An arginine in a loop near the front of the target was the most distinctive residue of the site, because three acidic side chains of the binder gathered around it. The target was oxalate decarboxylase OxdC, an enzyme that breaks down oxalate; the chain used may be only one of its domains. The binder was a small helical protein of 72 residues.

Target sequence: MKIDFDRIREAHLEGFKGGNGKLDTRNFVDDKVKIMYSTLRPGASSGLHTHEGNCEIVYVISGEATFHYDDEVEVVRIGQVHYCPEGHSHYMENLTDHDLVYLAIVPEHH

Starting binder sequence: GEEIDFENMTIDEFEDIMYNLDDGSGMFQYKVSKKIEEGGSLKEAFEEVMEEMKDYSEEFEELQEEIRRYLS

In silico complex, binder last:
């Protein structure tokens, strides 16, 4: 099937997953997967969270993401992927002065 | 508040709350949406899916508690 994010409602979230600042996101959700086309505004962040029963895959489309992954900090740039396996913790910041645009995929492990 | 005010909550507002929760909420959100498409109210759909999934897994039992806290 094709997912066309231009046909999905854009949600405007503040403090995404317990973070700070603004996220705009278009979400496809079914019983197997959540797929998010998102823009994290300058200075914004997600909150720290642990993946249980799922994992997260983040592909950077535009901008630069700083991930705090377990005990490490990693910078993920255009065309690169951040992967948070089940049982690991992470959060993301946009420490730049321009938008971070990314695709995030959360497959369920039931 | 400690009670969910479904009468003043739009479907879009419900979805935004689910998007802000733990990523494991996707299955719950999907099932609620399907019941609404079949003609149910948000309140009816929410309560039915909460009951259907109450013993689904330990992970979902923890998620149910988080959903109630977030919406209270």

The arginine was the target's R9. In the starting design, D12, E15 and D16 on the binder's helix 1 all formed salt bridges with it, and the backbone of D12 added a hydrogen bond. Further along that helix, Y19 lay against the target's A11 and N27, and the side chain of N20 hydrogen-bonded to the backbone of K17. On helix 2, D23 made salt bridges with the target's K17 and K34, Q29 rested on V29, and Y30 covered D30 and D31. On helix 4, E59 touched the target's E52, acid beside acid. Structures and outcomes alike were computed, not measured: every effect reported here rests on how a structure prediction model scored the interface.

The first candidate joined D12E + Y30E, on helices 1 and 2, and was far inferior by the score; the running best stayed as it was. The model no longer settled on a reliable placement, so no new contacts could be read. D12E kept the negative charge facing the target's R9, while Y30E put an acid where an aromatic ring had covered the acidic D30 and D31. That repulsion may have contributed, but the pair could not be separated here.

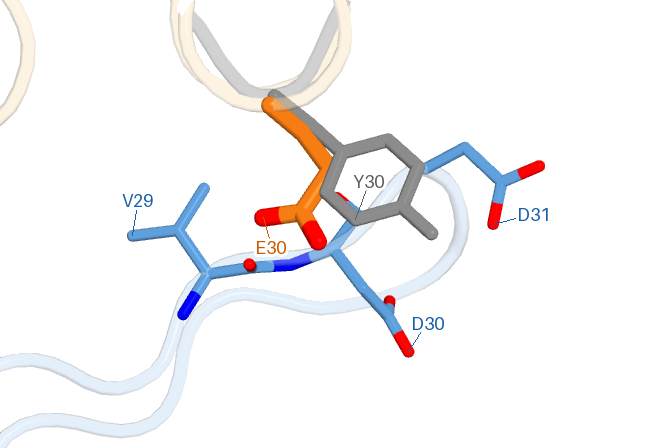
Close-up of Y30E laid onto the earlier design's pose, near the target's V29, D30 and D31, with the old side chain gray, the new one orange and the target's residues blue. Here and below, any dashes link polar atoms that lie close in one sampled model; only those that persist from model to model count as bonds in the text.

The next candidate carried G26I on helix 2. It was inferior by the score, and the mutation was dropped. G26 had made only slight contact with the target's V29 and D30; I26 reached K34 and V106 instead. E59, far away on helix 4, lost its closeness to the target's E52 and E86. Added bulk where there had been no side chain may have disturbed the fit, though the new contacts alone did not show why.

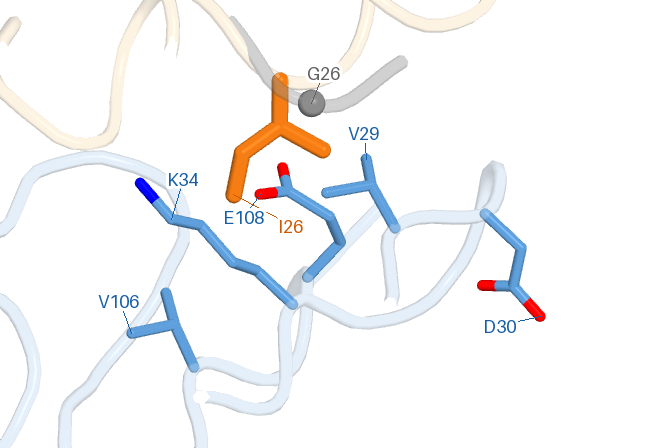
Close-up of G26I, with the target's V29, D30, K34, V106 and E108.

D23E + M27W, both on helix 2, came next and proved inferior by the score, so the running best was unchanged. E23 kept every contact of D23: the salt bridges with the target's K17 and K34, the touch on H51 and V106, and the nearness to acidic E56. W27 settled on D31, where M27 had lightly brushed D30, D31 and H110. The contacts did not explain the loss, and neither mutation could be blamed alone.

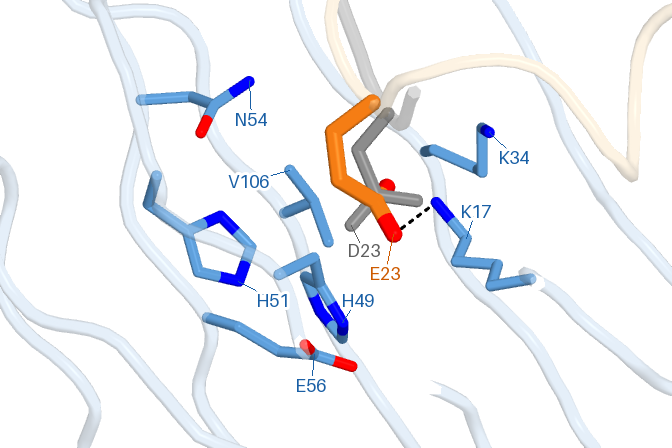
Close-up of D23E, with K17, K34, H49, H51, N54, E56 and V106 of the target.

E15K was then tried alone on helix 1, and by the score it was far inferior; E15 was kept. E15 had formed a salt bridge with the target's R9. K15 reversed that charge, and the predicted docking lost its certainty. The likely reason was simple: two positive side chains repel where an acid and a base had attracted.

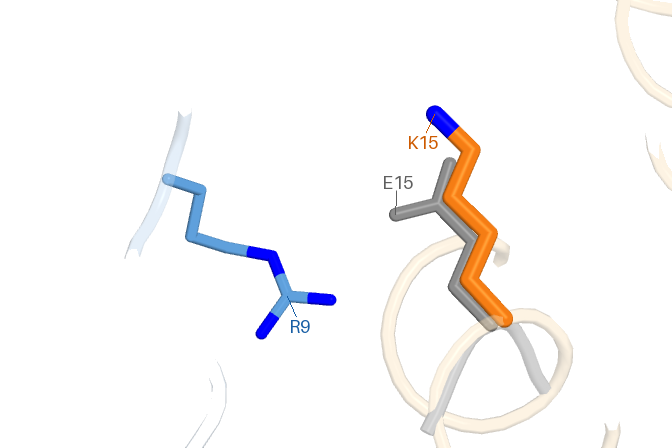
Close-up of E15K beside the target's R9.

Y30E returned as a single mutation. Far inferior by the score once more, it left the running best in place. This showed that the change at Y30 was enough by itself to undo the predicted interface, while the effect of D12E remained unknown. Y30 had offered a large aromatic surface to the target's D30 and D31; E30 was smaller and negatively charged, probably a poor neighbor for two acids.

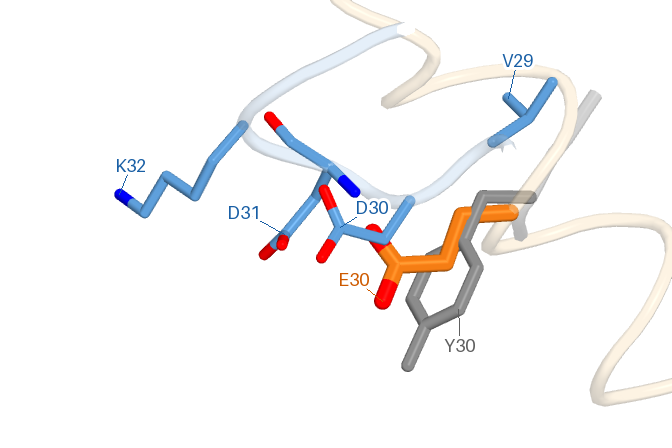
Close-up of Y30E laid onto the earlier design's pose, with the target's V29, D30, D31 and K32.

D23N + Y56L followed, one on helix 2 and one in a loop. By the score the candidate was neither superior nor inferior, and it was not carried forward. N23 gave up the salt bridges with the target's K17 and K34 but hydrogen-bonded to N54 and to the backbone of E52, while its own backbone also bonded to N54. Nearby, the backbone of G24 bonded to K34, and S25 bonded to E108. L56 lost the light touch of Y56 on H110. The new polar contacts may have made up for the lost charge pairing.

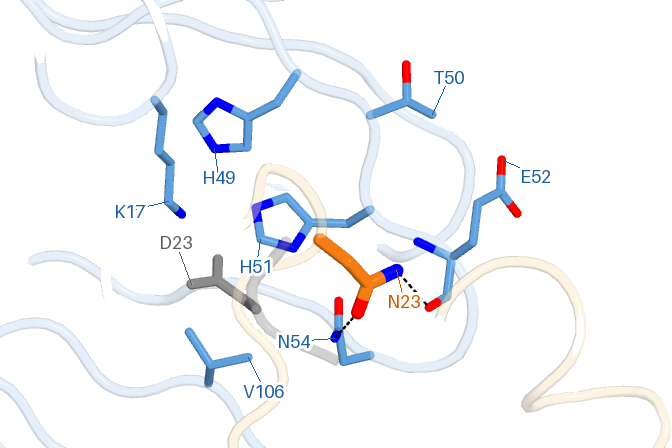
Close-up of D23N, with K17, H49, T50, H51, E52, N54 and V106 of the target.

G24A + E59K paired a small change on helix 2 with a charge reversal on helix 4. The result was far inferior by the score, and both mutations were discarded. G24 had only grazed the target's N54 and E108, while E59 had sat against E52 with acidic E86 close by. K59 should have suited those acids better on charge alone, yet the model found no dependable placement. The contacts did not say which mutation did the harm.

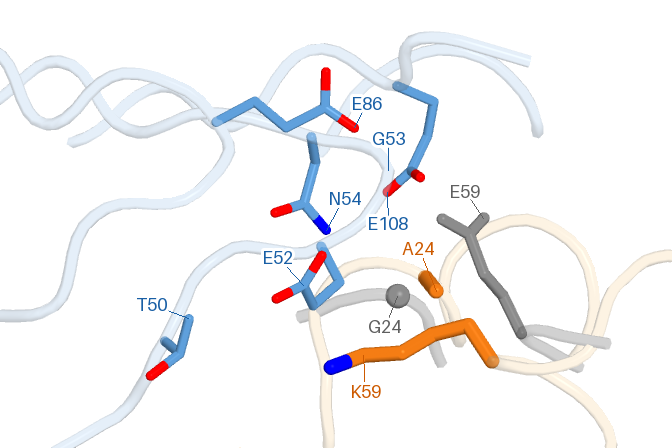
Close-up of G24A and E59K laid onto the earlier design's pose, with the target's T50, E52, G53, N54, E86 and E108.

Q29L, on helix 2, made no real difference by the score, and Q29 was retained. Both side chains lay against the target's V29. Leucine is the more greasy of the two and might have been expected to suit a valine, but the polar glutamine of similar size apparently served as well.

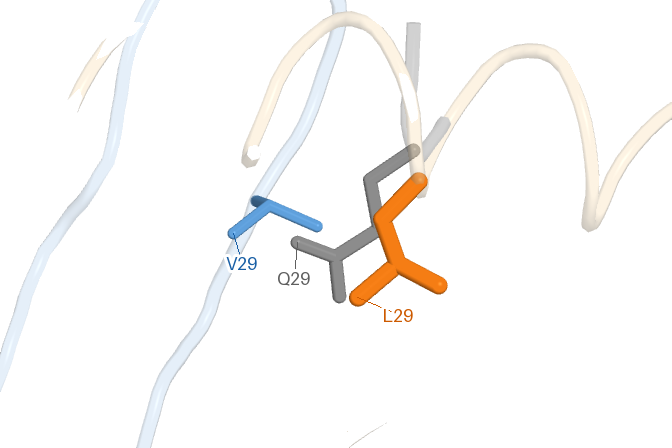
Close-up of Q29L against the target's V29.

D12S + N20D changed two positions on helix 1 and was far inferior by the score, so the running best stood. D12 had paired with the target's R9, and the side chain of N20 had bonded to the backbone of K17. S12 removed a negative charge near R9, which probably weakened the attraction there. With no trustworthy pose, the share due to N20D stayed open.

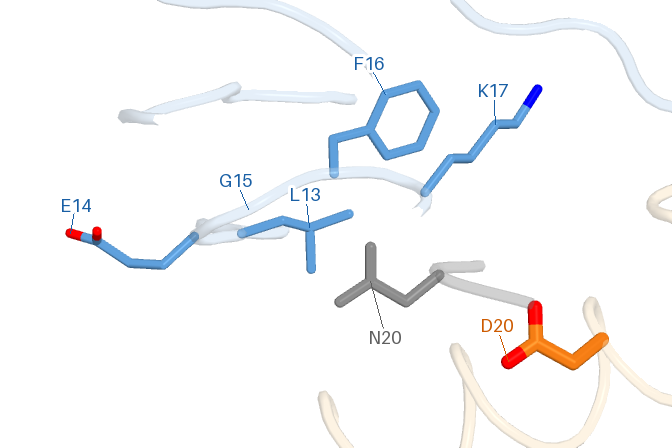
Close-up of N20D laid onto the earlier design's pose, with the target's L13, E14, G15, F16 and K17.

D12W + D22L replaced two acids, one on helix 1 and one in the loop after it. This candidate too was far inferior by the score and went no further. W12 could not form the salt bridge D12 had made with the target's R9; D22 had been only a light neighbor of K34 and T50. Loss of charge at position 12 was a plausible cause, but D22L was never tested apart from it, and the predicted docking was too uncertain to read.

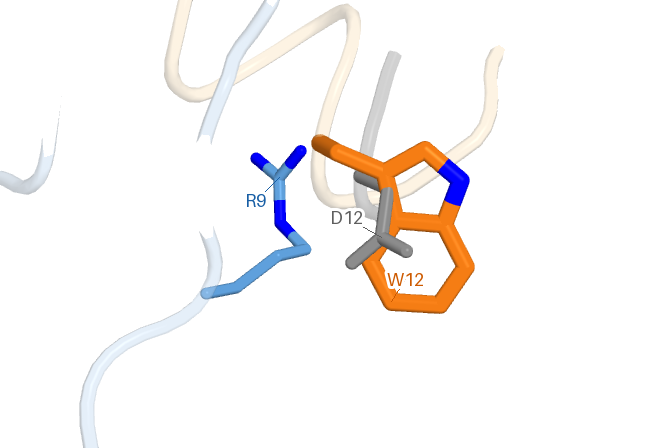
Close-up of D12W laid onto the earlier design's pose, beside the target's R9.

N20F stood alone on helix 1. It was far inferior by the score, and N20 remained. The side chain of N20 had hydrogen-bonded to the backbone of the target's K17. Phenylalanine has no polar group in its side chain to replace that bond, and it is bulkier; either could explain why the model lost its confidence in the docking.

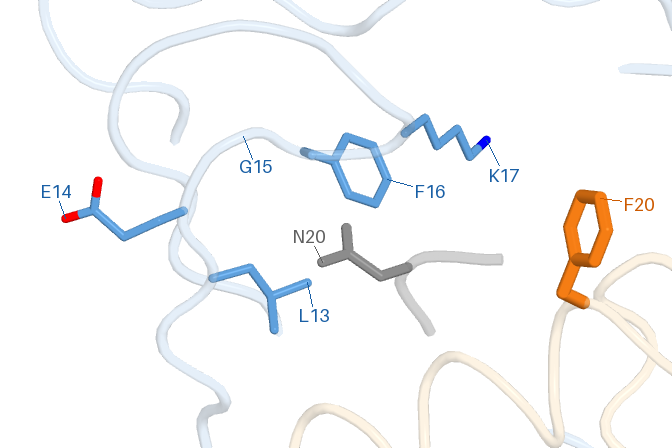
Close-up of N20F laid onto the earlier design's pose, with L13, E14, G15, F16 and K17 of the target.

L21P + E59D combined a loop mutation with a shortened acid on helix 4. By the score it was far inferior, and neither was kept. L21 had made only faint contact with the target's K17, and E59 had touched E52. D59 kept the negative charge, so charge alone could not account for the drop. Proline's rigidity may have disturbed the loop, but the pair was not separated.

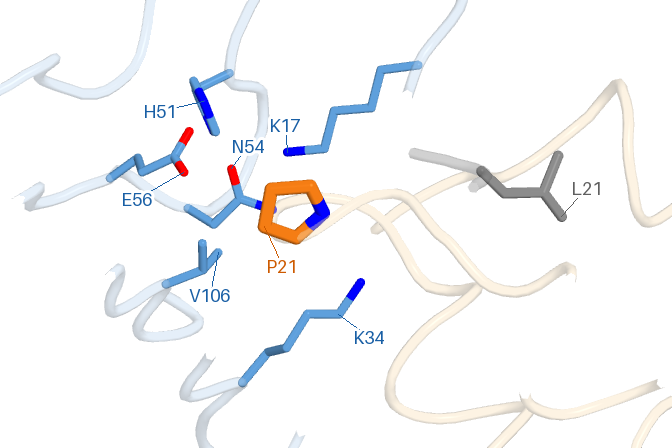
Close-up of L21P laid onto the earlier design's pose, with the target's K17, K34, H51, N54, E56 and V106.

Y19L + M27H spanned helices 1 and 2 and was inferior by the score; the running best did not change. L19 held on to the target's N27 but no longer reached A11, as Y19 had. H27 gained a hydrogen bond to the backbone of D31 and lay against that residue. Meanwhile D23 lost its salt bridges with K17 and K34 and its contact with H51. The smaller side chain at position 19 may have cost useful surface, though M27H shared the candidate.

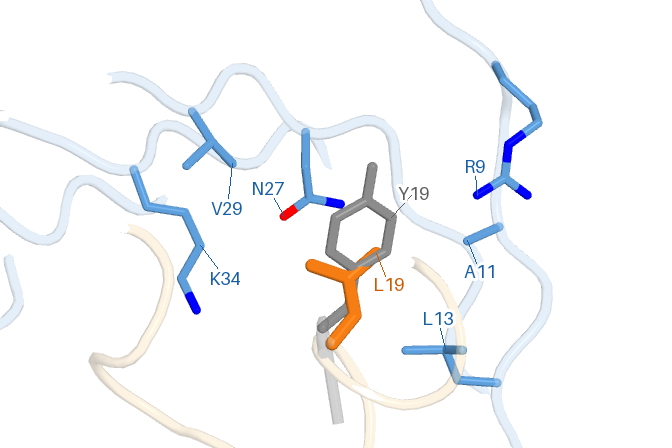
Close-up of Y19L, with the target's R9, A11, L13, N27, V29 and K34.

Y56F removed one hydroxyl from a loop residue, and by the score it was level with the running best, which was kept. Y56 had brushed the target's H110; F56 had no lasting contact with the target. So slight a contact probably contributed little, which also fitted the unchanged result of the earlier pair containing Y56L.

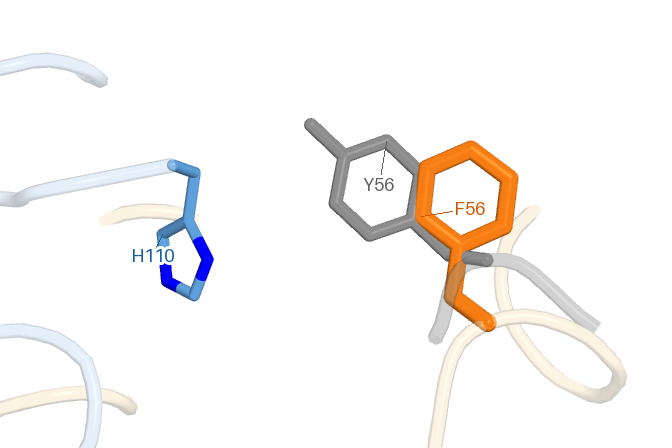
Close-up of Y56F near the target's H110.

G40L, in a loop, was superior by the score and became the new running best. Neither G40 nor L40 touched the target. Elsewhere, the backbone of N20 bonded to the backbone of K17, the backbone of D22 bonded to K34, and D23 moved from H51 to H49, losing its salt bridges with K17 and K34. Leucine may have helped the binder hold its own shape, but the contacts did not prove this.

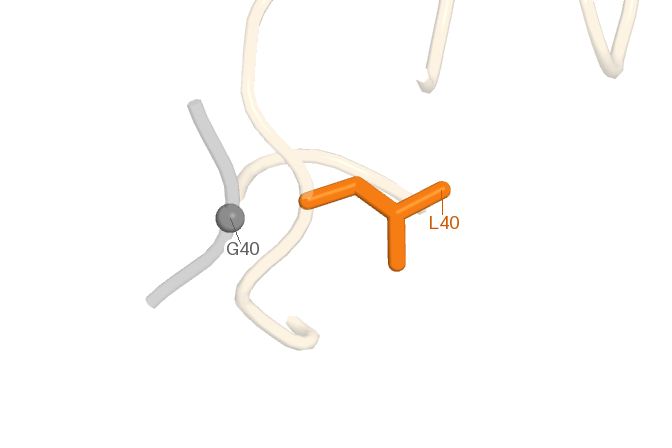
Close-up of G40L, with no target residue near enough to be drawn.

With L40 in place, Y30H was tried on helix 2. It was far inferior by the score, and Y30 stayed. In this running best Y30 covered the target's V29, D30 and D31; H30 kept the two acids but lost V29. D23 regained its salt bridges with K17 and K34, which evidently did not rescue the candidate. As with Y30E, a smaller and more polar side chain probably gave up valuable aromatic surface.

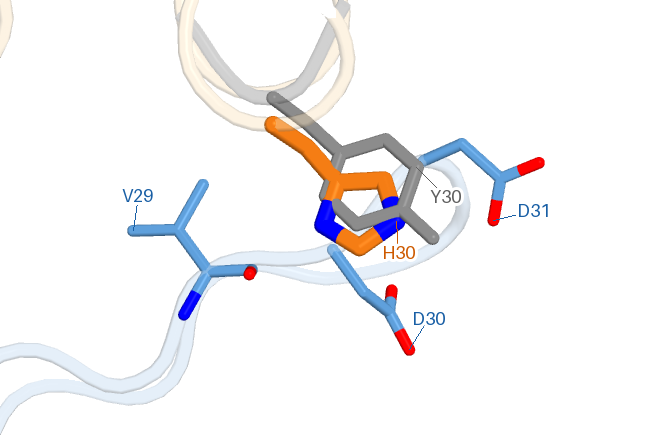
Close-up of Y30H, with the target's V29, D30 and D31.

G24E, also on helix 2, was far inferior by the score and was rejected. The backbone of G24 had bonded to the target's K34; that bond vanished, as did those from the backbones of D22 and S25 to the same lysine. E24 merely skirted E52 and N54. Again D23 recovered its salt bridges with K17 and K34, without making up the loss. A larger, negative side chain near acidic E52 was probably unwelcome.

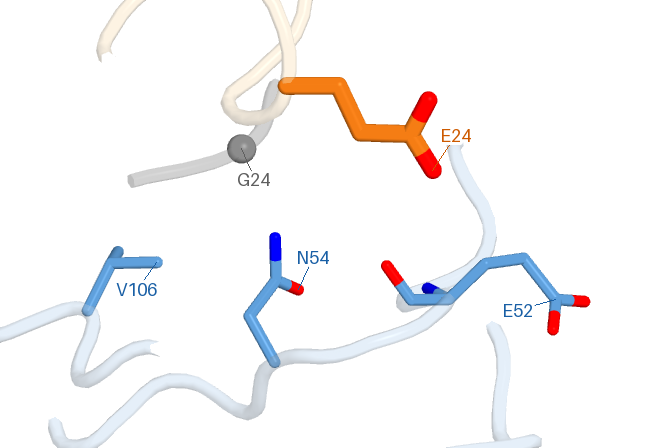
Close-up of G24E, with E52, N54 and V106 of the target.

M27P + E59H joined helix 2 to helix 4. The candidate was superior by the score and replaced the running best, with L40 retained. P27 kept the contact of M27 with the target's E108 and added D31. H59 still touched E52 and now hydrogen-bonded to it, where E59 had set acid against acid. D23 again made salt bridges with K17 and K34. Relief of that repulsion may have helped, but the gain belonged to the pair.

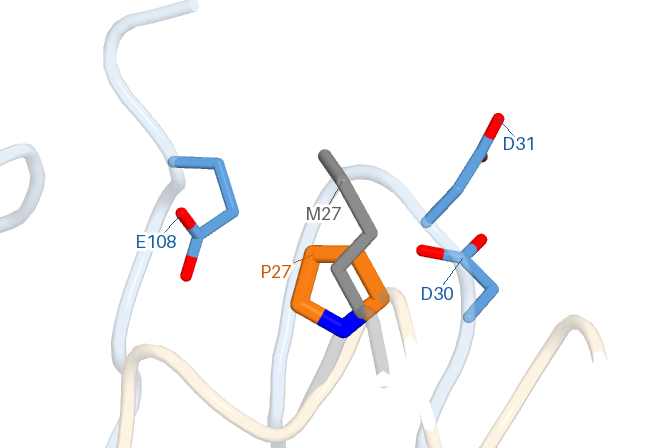
Close-up of M27P, with the target's D30, D31 and E108.

This candidate was the overall best, carrying G40L, M27P and E59H, and it was far superior to the starting design by the score. Its predicted interface was confident.

Final binder sequence: GEEIDFENMTIDEFEDIMYNLDDGSGPFQYKVSKKIEEGLSLKEAFEEVMEEMKDYSEHFEELQEEIRRYLS

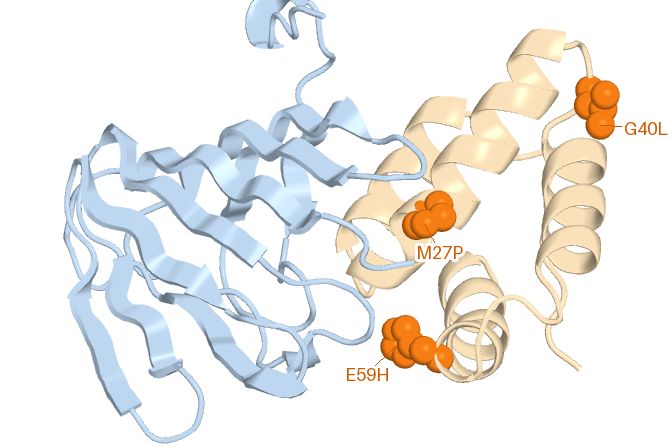
The whole final complex, with the target pale blue, the binder pale orange and the side chains that differ from the start shown as orange spheres.

Taken together, the predictions favored acids on helix 1 facing the target's R9. E15 had the clearest support, since E15K failed alone; D12 was changed only in pairs, so its own weight stayed uncertain. N20 was favored for its side-chain bond to the backbone of K17, and N20F argued against a bulky nonpolar replacement. Position 30 called for a large aromatic side chain over V29, D30 and D31: both glutamate and histidine fell far short there.

Glycine was favored at position 24, where glutamate failed alone, and at 26, where isoleucine was inferior. D23 could pair with K17 and K34, but those salt bridges were neither essential nor sufficient for a good prediction. Positions 29 and 56 were forgiving in the mutations tried. Leucine at 40 helped without touching the target. Proline at 27 with histidine at 59 was favored as a pair; other changes at those positions had appeared only in weaker pairs, so no single rule followed. The things to avoid were a positive charge facing R9, a small or acidic side chain in place of Y30, and added bulk at 24 or 26.